# Nanobody mutants against Salinicola arsenate reductase

The target is arsenate reductase (glutaredoxin) from Salinicola.

Target sequence: MPTLTLYHNSRCSKSREALALLESRGVEVIERRYLNDPLSREELEGLALRLGDDADQILRREETEWQMRGIDEPTRAQIIDAIVEHPRLMQRPIADDGEYAVVGRPPQAVLQLI

Starting nanobody, numbered sequentially: QVQLQESGGGLVQAGGSLRLSCAASGNISTISTTGWYRQAPGKEREFVAGIMGDRIYDADSVKGRFTISRDNAKNTVYLQMNSLKPEDTAVYYCAASESYDVDYYWGQGTQVTVSS

Backbone model:
Amino acid sequence: MPTLTLYHNSRCSKSREALALLESRGVEVIERRYLNDPLSREELEGLALRLGDDADQILRREETEWQMRGIDEPTRAQIIDAIVEHPRLMQRPIADDGEYAVVGRPPQAVLQLI
Amino acid sequence: QVQLQESGGGLVQAGGSLRLSCAASGNISTISTTGWYRQAPGKEREFVAGIMGDRIYDADSVKGRFTISRDNAKNTVYLQMNSLKPEDTAVYYCAASESYDVDYYWGQGTQVTVSS
Repeated sequence: MPTLTLYHNSRCSKSREALALLESRGVEVIERRYLNDPLSREELEGLALRLGDDADQILRREETEWQMRGIDEPTRAQIIDAIVEHPRLMQRPIADDGEYAVVGRPPQAVLQLI
Repeated sequence: QVQLQESGGGLVQAGGSLRLSCAASGNISTISTTGWYRQAPGKEREFVAGIMGDRIYDADSVKGRFTISRDNAKNTVYLQMNSLKPEDTAVYYCAASESYDVDYYWGQGTQVTVSS
């Protein structure tokens, strides 16, 4: 069974559900509490690459802190800049096996990595 | 916990004005950002305006007509709505976020109806 990193916020029900799904499958999960231990720009760039075609889903676009930037069609760099400034803008949960990553929305999507 | 209470909605003729209030109470010292949102029948909730520290931003659909402001002594954020149009008809919600690890706090909403 692979070891996965889960970018996790325990106050988010989808994040908790994704963790429970992985644990029920016997997956070893490393929890990254990204609000307490924010990702660096380099880490976010790597994560975006591992998300592939879904890289823009890394951003929670409905949040007021994002909306206030007034950017209609953001570049990847603008998305990452916003998350570095405001870690709460990072989407969760995200599962990551070091080669591929997936946004857990719905939470069951994290099972694609196992 | 933070509680938000909207007020100031009502019925107004097109071209008129209203001022909405979002009064915050409870454990408010951690609030960093407040926003106004609206939801018309059959539509998704949309961002209207936000305030974070001294920085404000209004959505394009209301720019030049709506003004967000804050009175720190009253823990209240205002939305001044001028030159109202029938398409501004919606339930208006305020939402506040903390600088820490919590979701938004939402008010219950206040109805704004703009007659043609």

Every structure and binding outcome here comes from prediction, with nothing measured experimentally.

## S97F and Y104F

In the binder's CDR3, S97 hydrogen-bonds to target E65, while Y104 packs against target E63 and T64 and hydrogen-bonds to T64 and E65. What happens when both become phenylalanine?

Predicted binding is greatly reduced, and no reliable pose emerges. Two hydroxyls disappear and position 97 gains a bulky ring, either of which might suit this polar patch poorly.

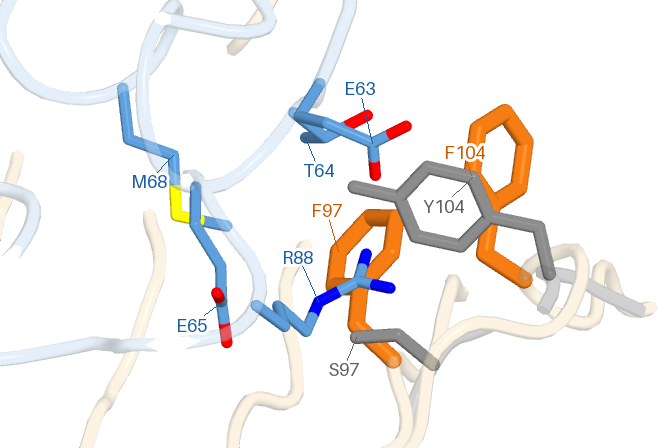
Y104F and S97F near target E63, T64 and E65, with old side chains gray, new ones orange and target residues blue. Here and below, any dashes link polar atoms that lie close in one sampled model; the description keeps to bonds found in a majority of the models.

## M52W and S97I

Binder M52, in CDR2, rests against target M68 and H86, and binder S97 bonds to target E65. How do larger hydrophobic residues fare here?

Computed binding goes down sharply, leaving the pose uncertain. Tryptophan may crowd its site, and isoleucine cannot replace serine's hydrogen bond.

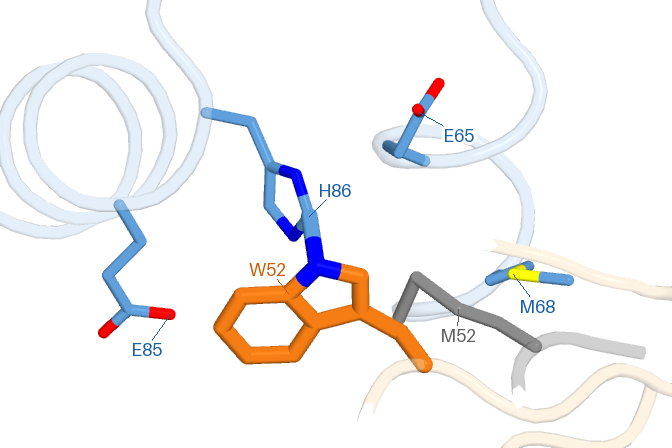
M52W beside target E65, M68 and H86.

## I51M and Y104A

Binder I51, in CDR2, only grazes target M68, whereas binder Y104 engages target E63, T64 and E65. What follows from methionine at 51 and alanine at 104?

Predicted binding is essentially unchanged, so the starting design remains the current lead. M51 still grazes the target, A104 makes no lasting contact, and binder T33 and S97 lose their bonds to target E65. The contacts do not explain this tolerance, but the tyrosine appears dispensable.

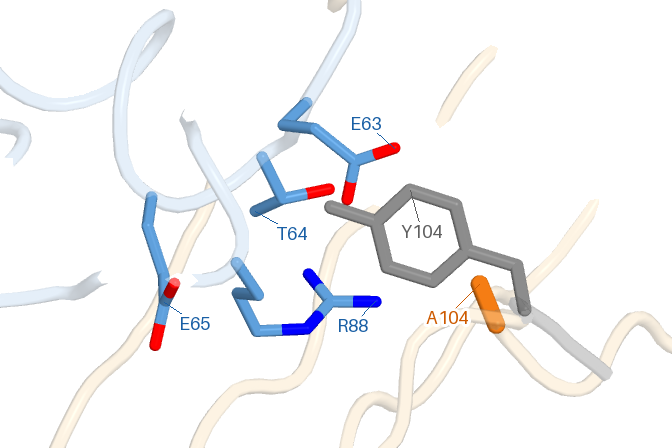
Y104A near target E63, T64 and E65.

## G35S and M52V

Binder G35, in CDR1, lies at the edge of contact with target T64, and binder M52 packs against target M68 and H86. Does it matter if one grows and the other shrinks?

The pair is predicted to be very harmful, with no dependable pose. Serine may lack room, or valine may be too short to reach methionine's partners.

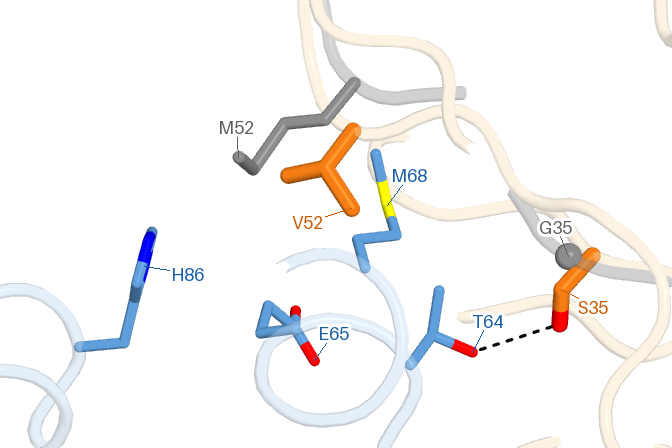
M52V and G35S near target T64, M68 and H86.

## D101T and D103T

In CDR3, binder D101 makes a backbone hydrogen bond to target R11, and binder D103 forms a salt bridge with target R92. What if both become threonine?

The mutant is predicted to bind far more weakly, and its placement is uncertain. Removing two negative charges probably weakens attraction to this arginine-rich region.

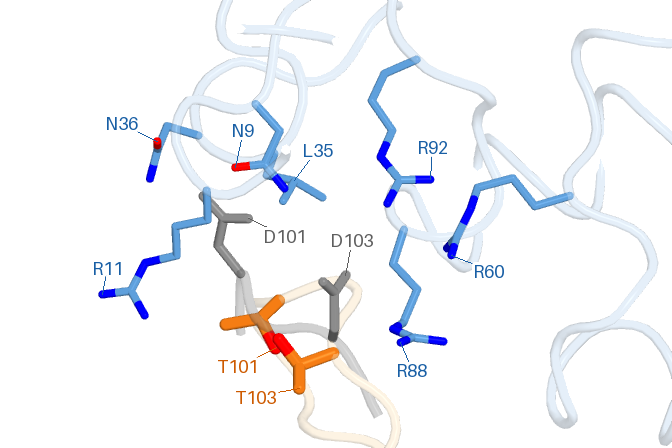
D101T and D103T near target R11, R60, R88 and R92.

## S32T and Y57W

Binder S32, in CDR1, brushes target E65, while binder Y57, in CDR2, lies against target M68 and G70. What does enlarging both do?

Computed binding goes down steeply, and no convincing complex forms. The broad tryptophan ring may fit badly, although threonine's added methyl could also contribute.

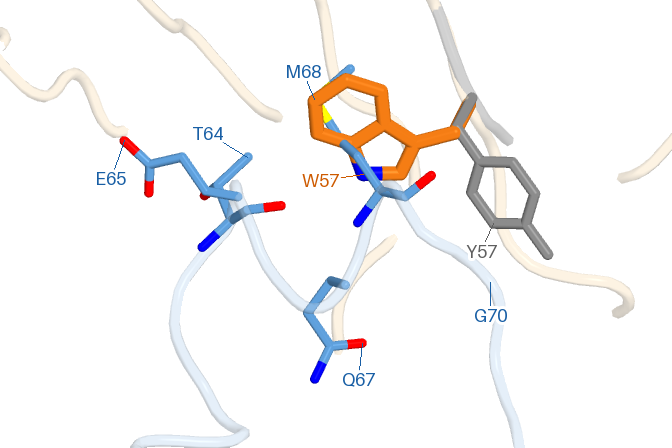
Y57W laid onto the current lead's pose, near target Q67, M68 and G70.

## I51D and Y57F

Binder I51 has only marginal contact with target M68, and binder Y57 packs against target M68 and G70. How do aspartate and phenylalanine compare?

Predicted binding is severely reduced, without a trustworthy pose. Position 51 usually points into a nanobody's core, where a charge could disturb folding. The missing tyrosine hydroxyl may matter too.

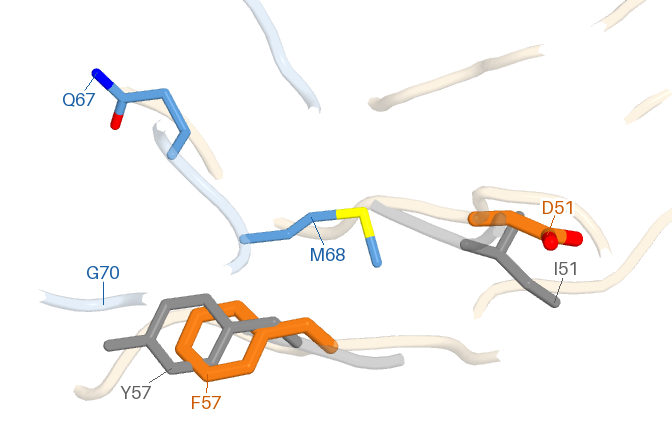
Y57F and I51D near target Q67, M68 and G70.

## E98V and Y104E

Binder E98, in CDR3, skims target R88, and binder Y104 sits against target E63 and T64, bonding to T64 and E65. What comes of removing an acid at 98 and adding one at 104?

Predicted binding is improved, and this mutant becomes the current lead. V98 makes a backbone hydrogen bond to target R88. E104 keeps the bonds to target T64 and packs against target E63 despite their like charges. Binder M52 and D101 add packing on target E65 and N9, respectively, while binder S97 loses its bond to E65. The loop may sit more favorably, but neither replacement can be credited alone.

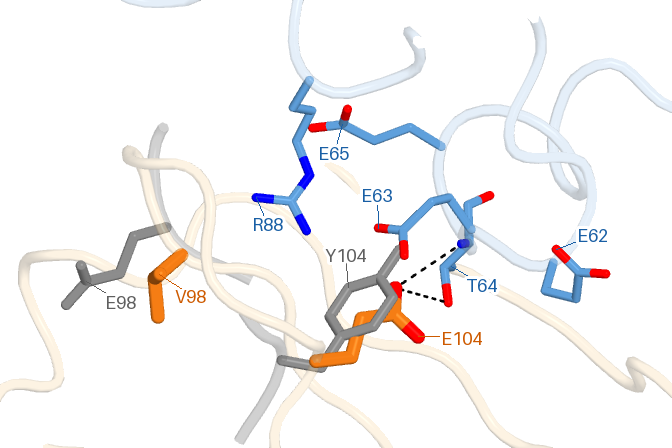
Y104E and E98V near target E63, T64, E65 and R88.

## T33A, M52L, Y57R and V102A

Binder T33, in CDR1, packs against target T64 and E65 and bonds to E65. Binder M52 touches target E65, M68 and H86, and binder Y57 touches M68 and G70. In CDR3, binder V102 rests on target R11 and bonds through its backbone to R88. What is the effect of replacing all four?

Computed binding goes up, and all four carry forward into the current lead. A33 and L52 preserve the packing, as does R57, which adds a hydrogen bond to the backbone of target Q67. A102's backbone bonds to target R60 as well as R88. Binder S97 regains its bond to target E65, and backbone bonding to R88 shifts from binder V98 and Y100 to D101. Arginine's reach and alanine's compactness may together allow a closer fit.

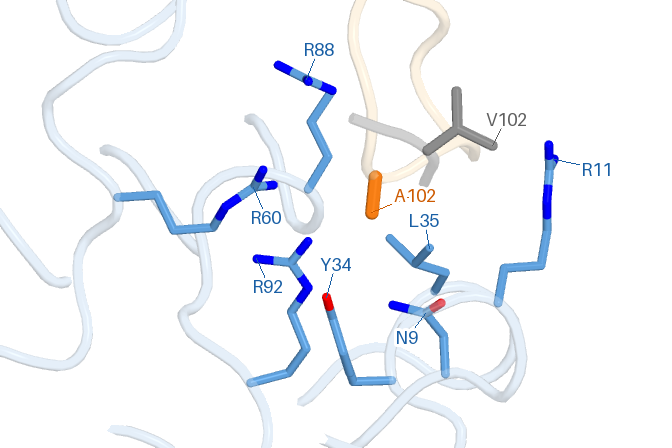
V102A near target R11, R60 and R88.

## T34L and S97G

Binder T34, in CDR1, hardly contacts target T64, while binder S97 now bonds to target E65 and packs against R88. What do leucine and glycine do here?

Together they are predicted to be harmful. L34 remains peripheral, and G97 only grazes serine's partners. Losing those contacts, or loosening the loop, is a plausible cause.

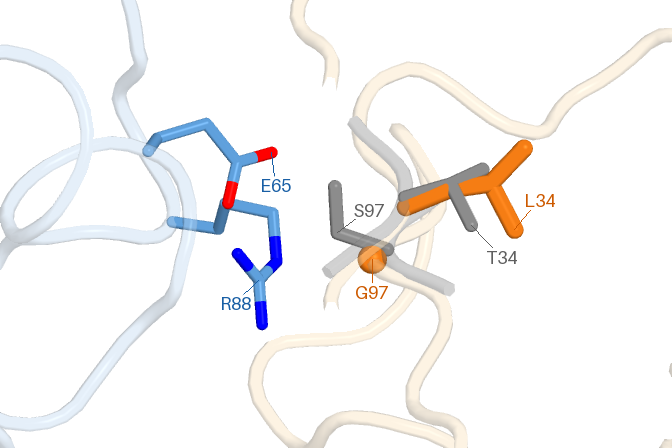
S97G and T34L, with target E65 and R88.

## S32T and L52I

Binder S32 now hydrogen-bonds to target E65, and binder L52 packs against target E65, M68 and H86. Do such conservative replacements make a difference?

This mutant is predicted to bind more weakly than the current lead. T32 keeps its bond, but I52 loses target H86. Binder E104 also loses a salt bridge it has in the current lead with target R88, although binder S97 gains a bond there. Branching near the backbone may suit position 52 poorly, consistent with the valine mutant.

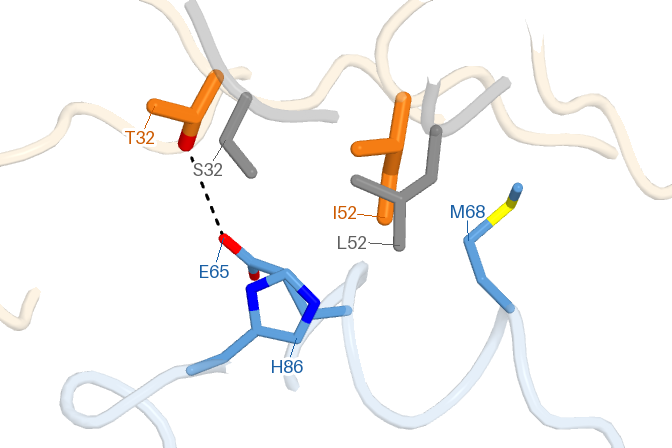
L52I and S32T beside target E65, M68 and H86.

## D103W and E104H

Binder D103 pairs with target R92, while binder E104 pairs with target R88 and bonds to T64, close to the acidic E63 and E65. What if rings replace both acids?

Predicted binding is drastically reduced, and no pose is well supported. Losing both salt bridges probably outweighs any relief of repulsion.

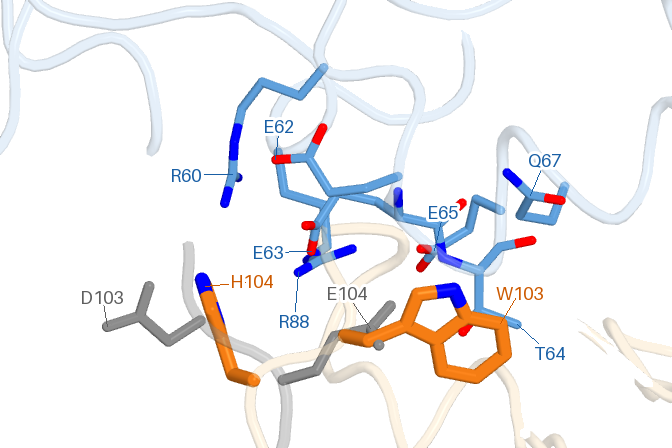
E104H and D103W laid onto the current lead's pose, near target R60, E63, T64 and R88.

## S97G and D103P

Binder S97 contacts target E65 and R88, and binder D103 bridges to target R92. How does CDR3 respond to glycine and proline?

Computed binding goes down a long way, with no credible pose. S97G did less damage alongside T34L, which suggests that proline adds harm by removing the charge or distorting the loop.

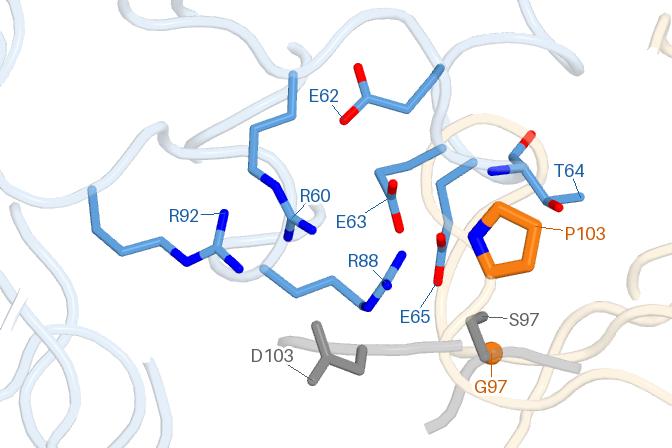
D103P and S97G laid onto the current lead's pose, near target E65, R88 and R92.

## T30S and D101E

Binder T30, in CDR1, has no persistent target contact. Binder D101 now forms a salt bridge with target R11 and a backbone bond to R88. What happens with serine and glutamate?

The pair is predicted to be helpful and joins the current lead. S30 stays clear of the target, and E101 keeps the backbone bond but loses the salt bridge. These contacts leave the gain unexplained.

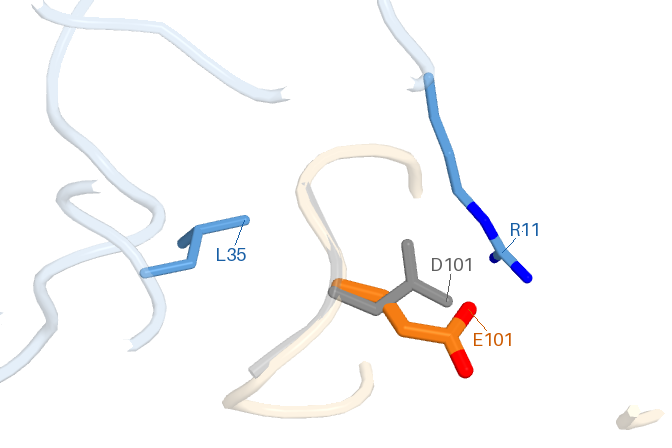
D101E near target R11 and L35.

## S32Y, L52M, R55K and Y100F

Binder S32 bonds to target E65, and binder L52 touches target E65, M68 and H86. Binder R55, in CDR2, forms a salt bridge with target E85, while binder Y100, in CDR3, grazes target L35. How does this combination fare?

Predicted binding is reduced. Y32 bonds to and packs against target E65, and F100 stays peripheral. However, M52 retains only target H86, K55 loses the salt bridge, and binder A33 loses its packing. The bulky tyrosine may displace its neighbors, and lysine may lack arginine's reach.

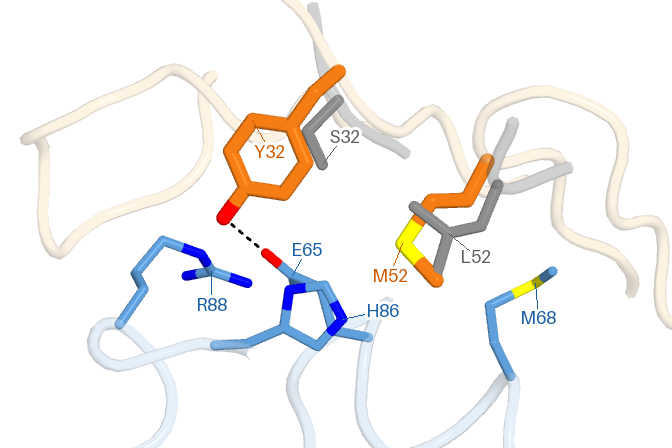
L52M and S32Y near target E65, M68 and H86.

## G35S, R57D, Y100W and E101Y

Binder G35 and Y100 lightly touch target T64 and L35, respectively. Binder R57 packs against target M68 and G70 and bonds to Q67's backbone, while binder E101 bonds through its backbone to target R88. What results from these four replacements?

The mutant is predicted to bind much more weakly, and its pose is unresolved. Aspartate cannot reproduce arginine's reach or hydrogen-bond donation, though any of the four could be responsible.

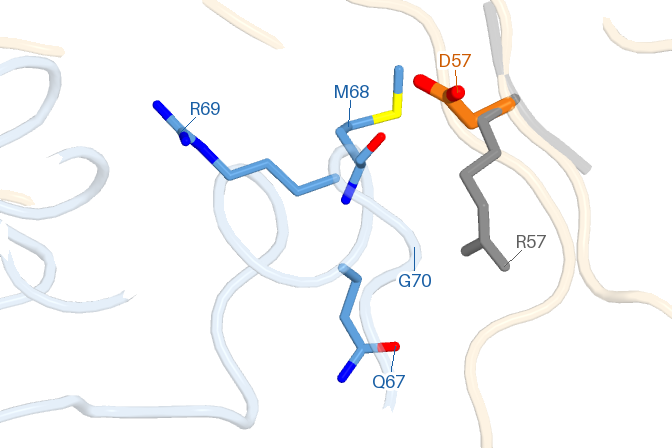
R57D laid onto the current lead's pose, near target Q67, M68 and G70.

## What this target wants from a binder

The best design carries T30S, T33A, M52L, Y57R, E98V, D101E, V102A and Y104E. It is predicted to bind far more tightly than the start, with a confidently modelled interface.

Final sequence: QVQLQESGGGLVQAGGSLRLSCAASGNISSISATGWYRQAPGKEREFVAGILGDRIRDADSVKGRFTISRDNAKNTVYLQMNSLKPEDTAVYYCAASVSYEADEYWGQGTQVTVSS

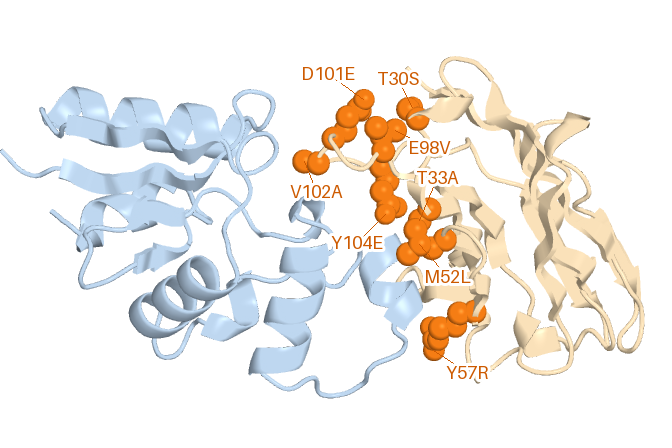
The final complex, with the target pale blue, the binder pale orange and changed side chains as orange spheres.

Along the target's stretch from E62 to G70, the predictions favor small binder residues: serines at 32 and 97 bonding to E65, and alanine at 33 packing against T64 and E65. Binder framework residues Y37 and F47 add hydrogen bonds and packing. In CDR2, the predictions favor leucine at 52 against target M68 and H86, with arginines at 55 and 57 reaching target E85 and the Q67 backbone.

Facing the target's arginines, they favor an acidic CDR3. Binder D103 bridges to target R60 and R92, binder E104 bridges to R88, and the backbone at 101 and 102 adds hydrogen bonds.

The predictions discourage replacing D103 or S97, enlarging G35, placing a charge at 51, or using valine, isoleucine or tryptophan at 52. Every mutant changes several positions, so these individual preferences remain inferences.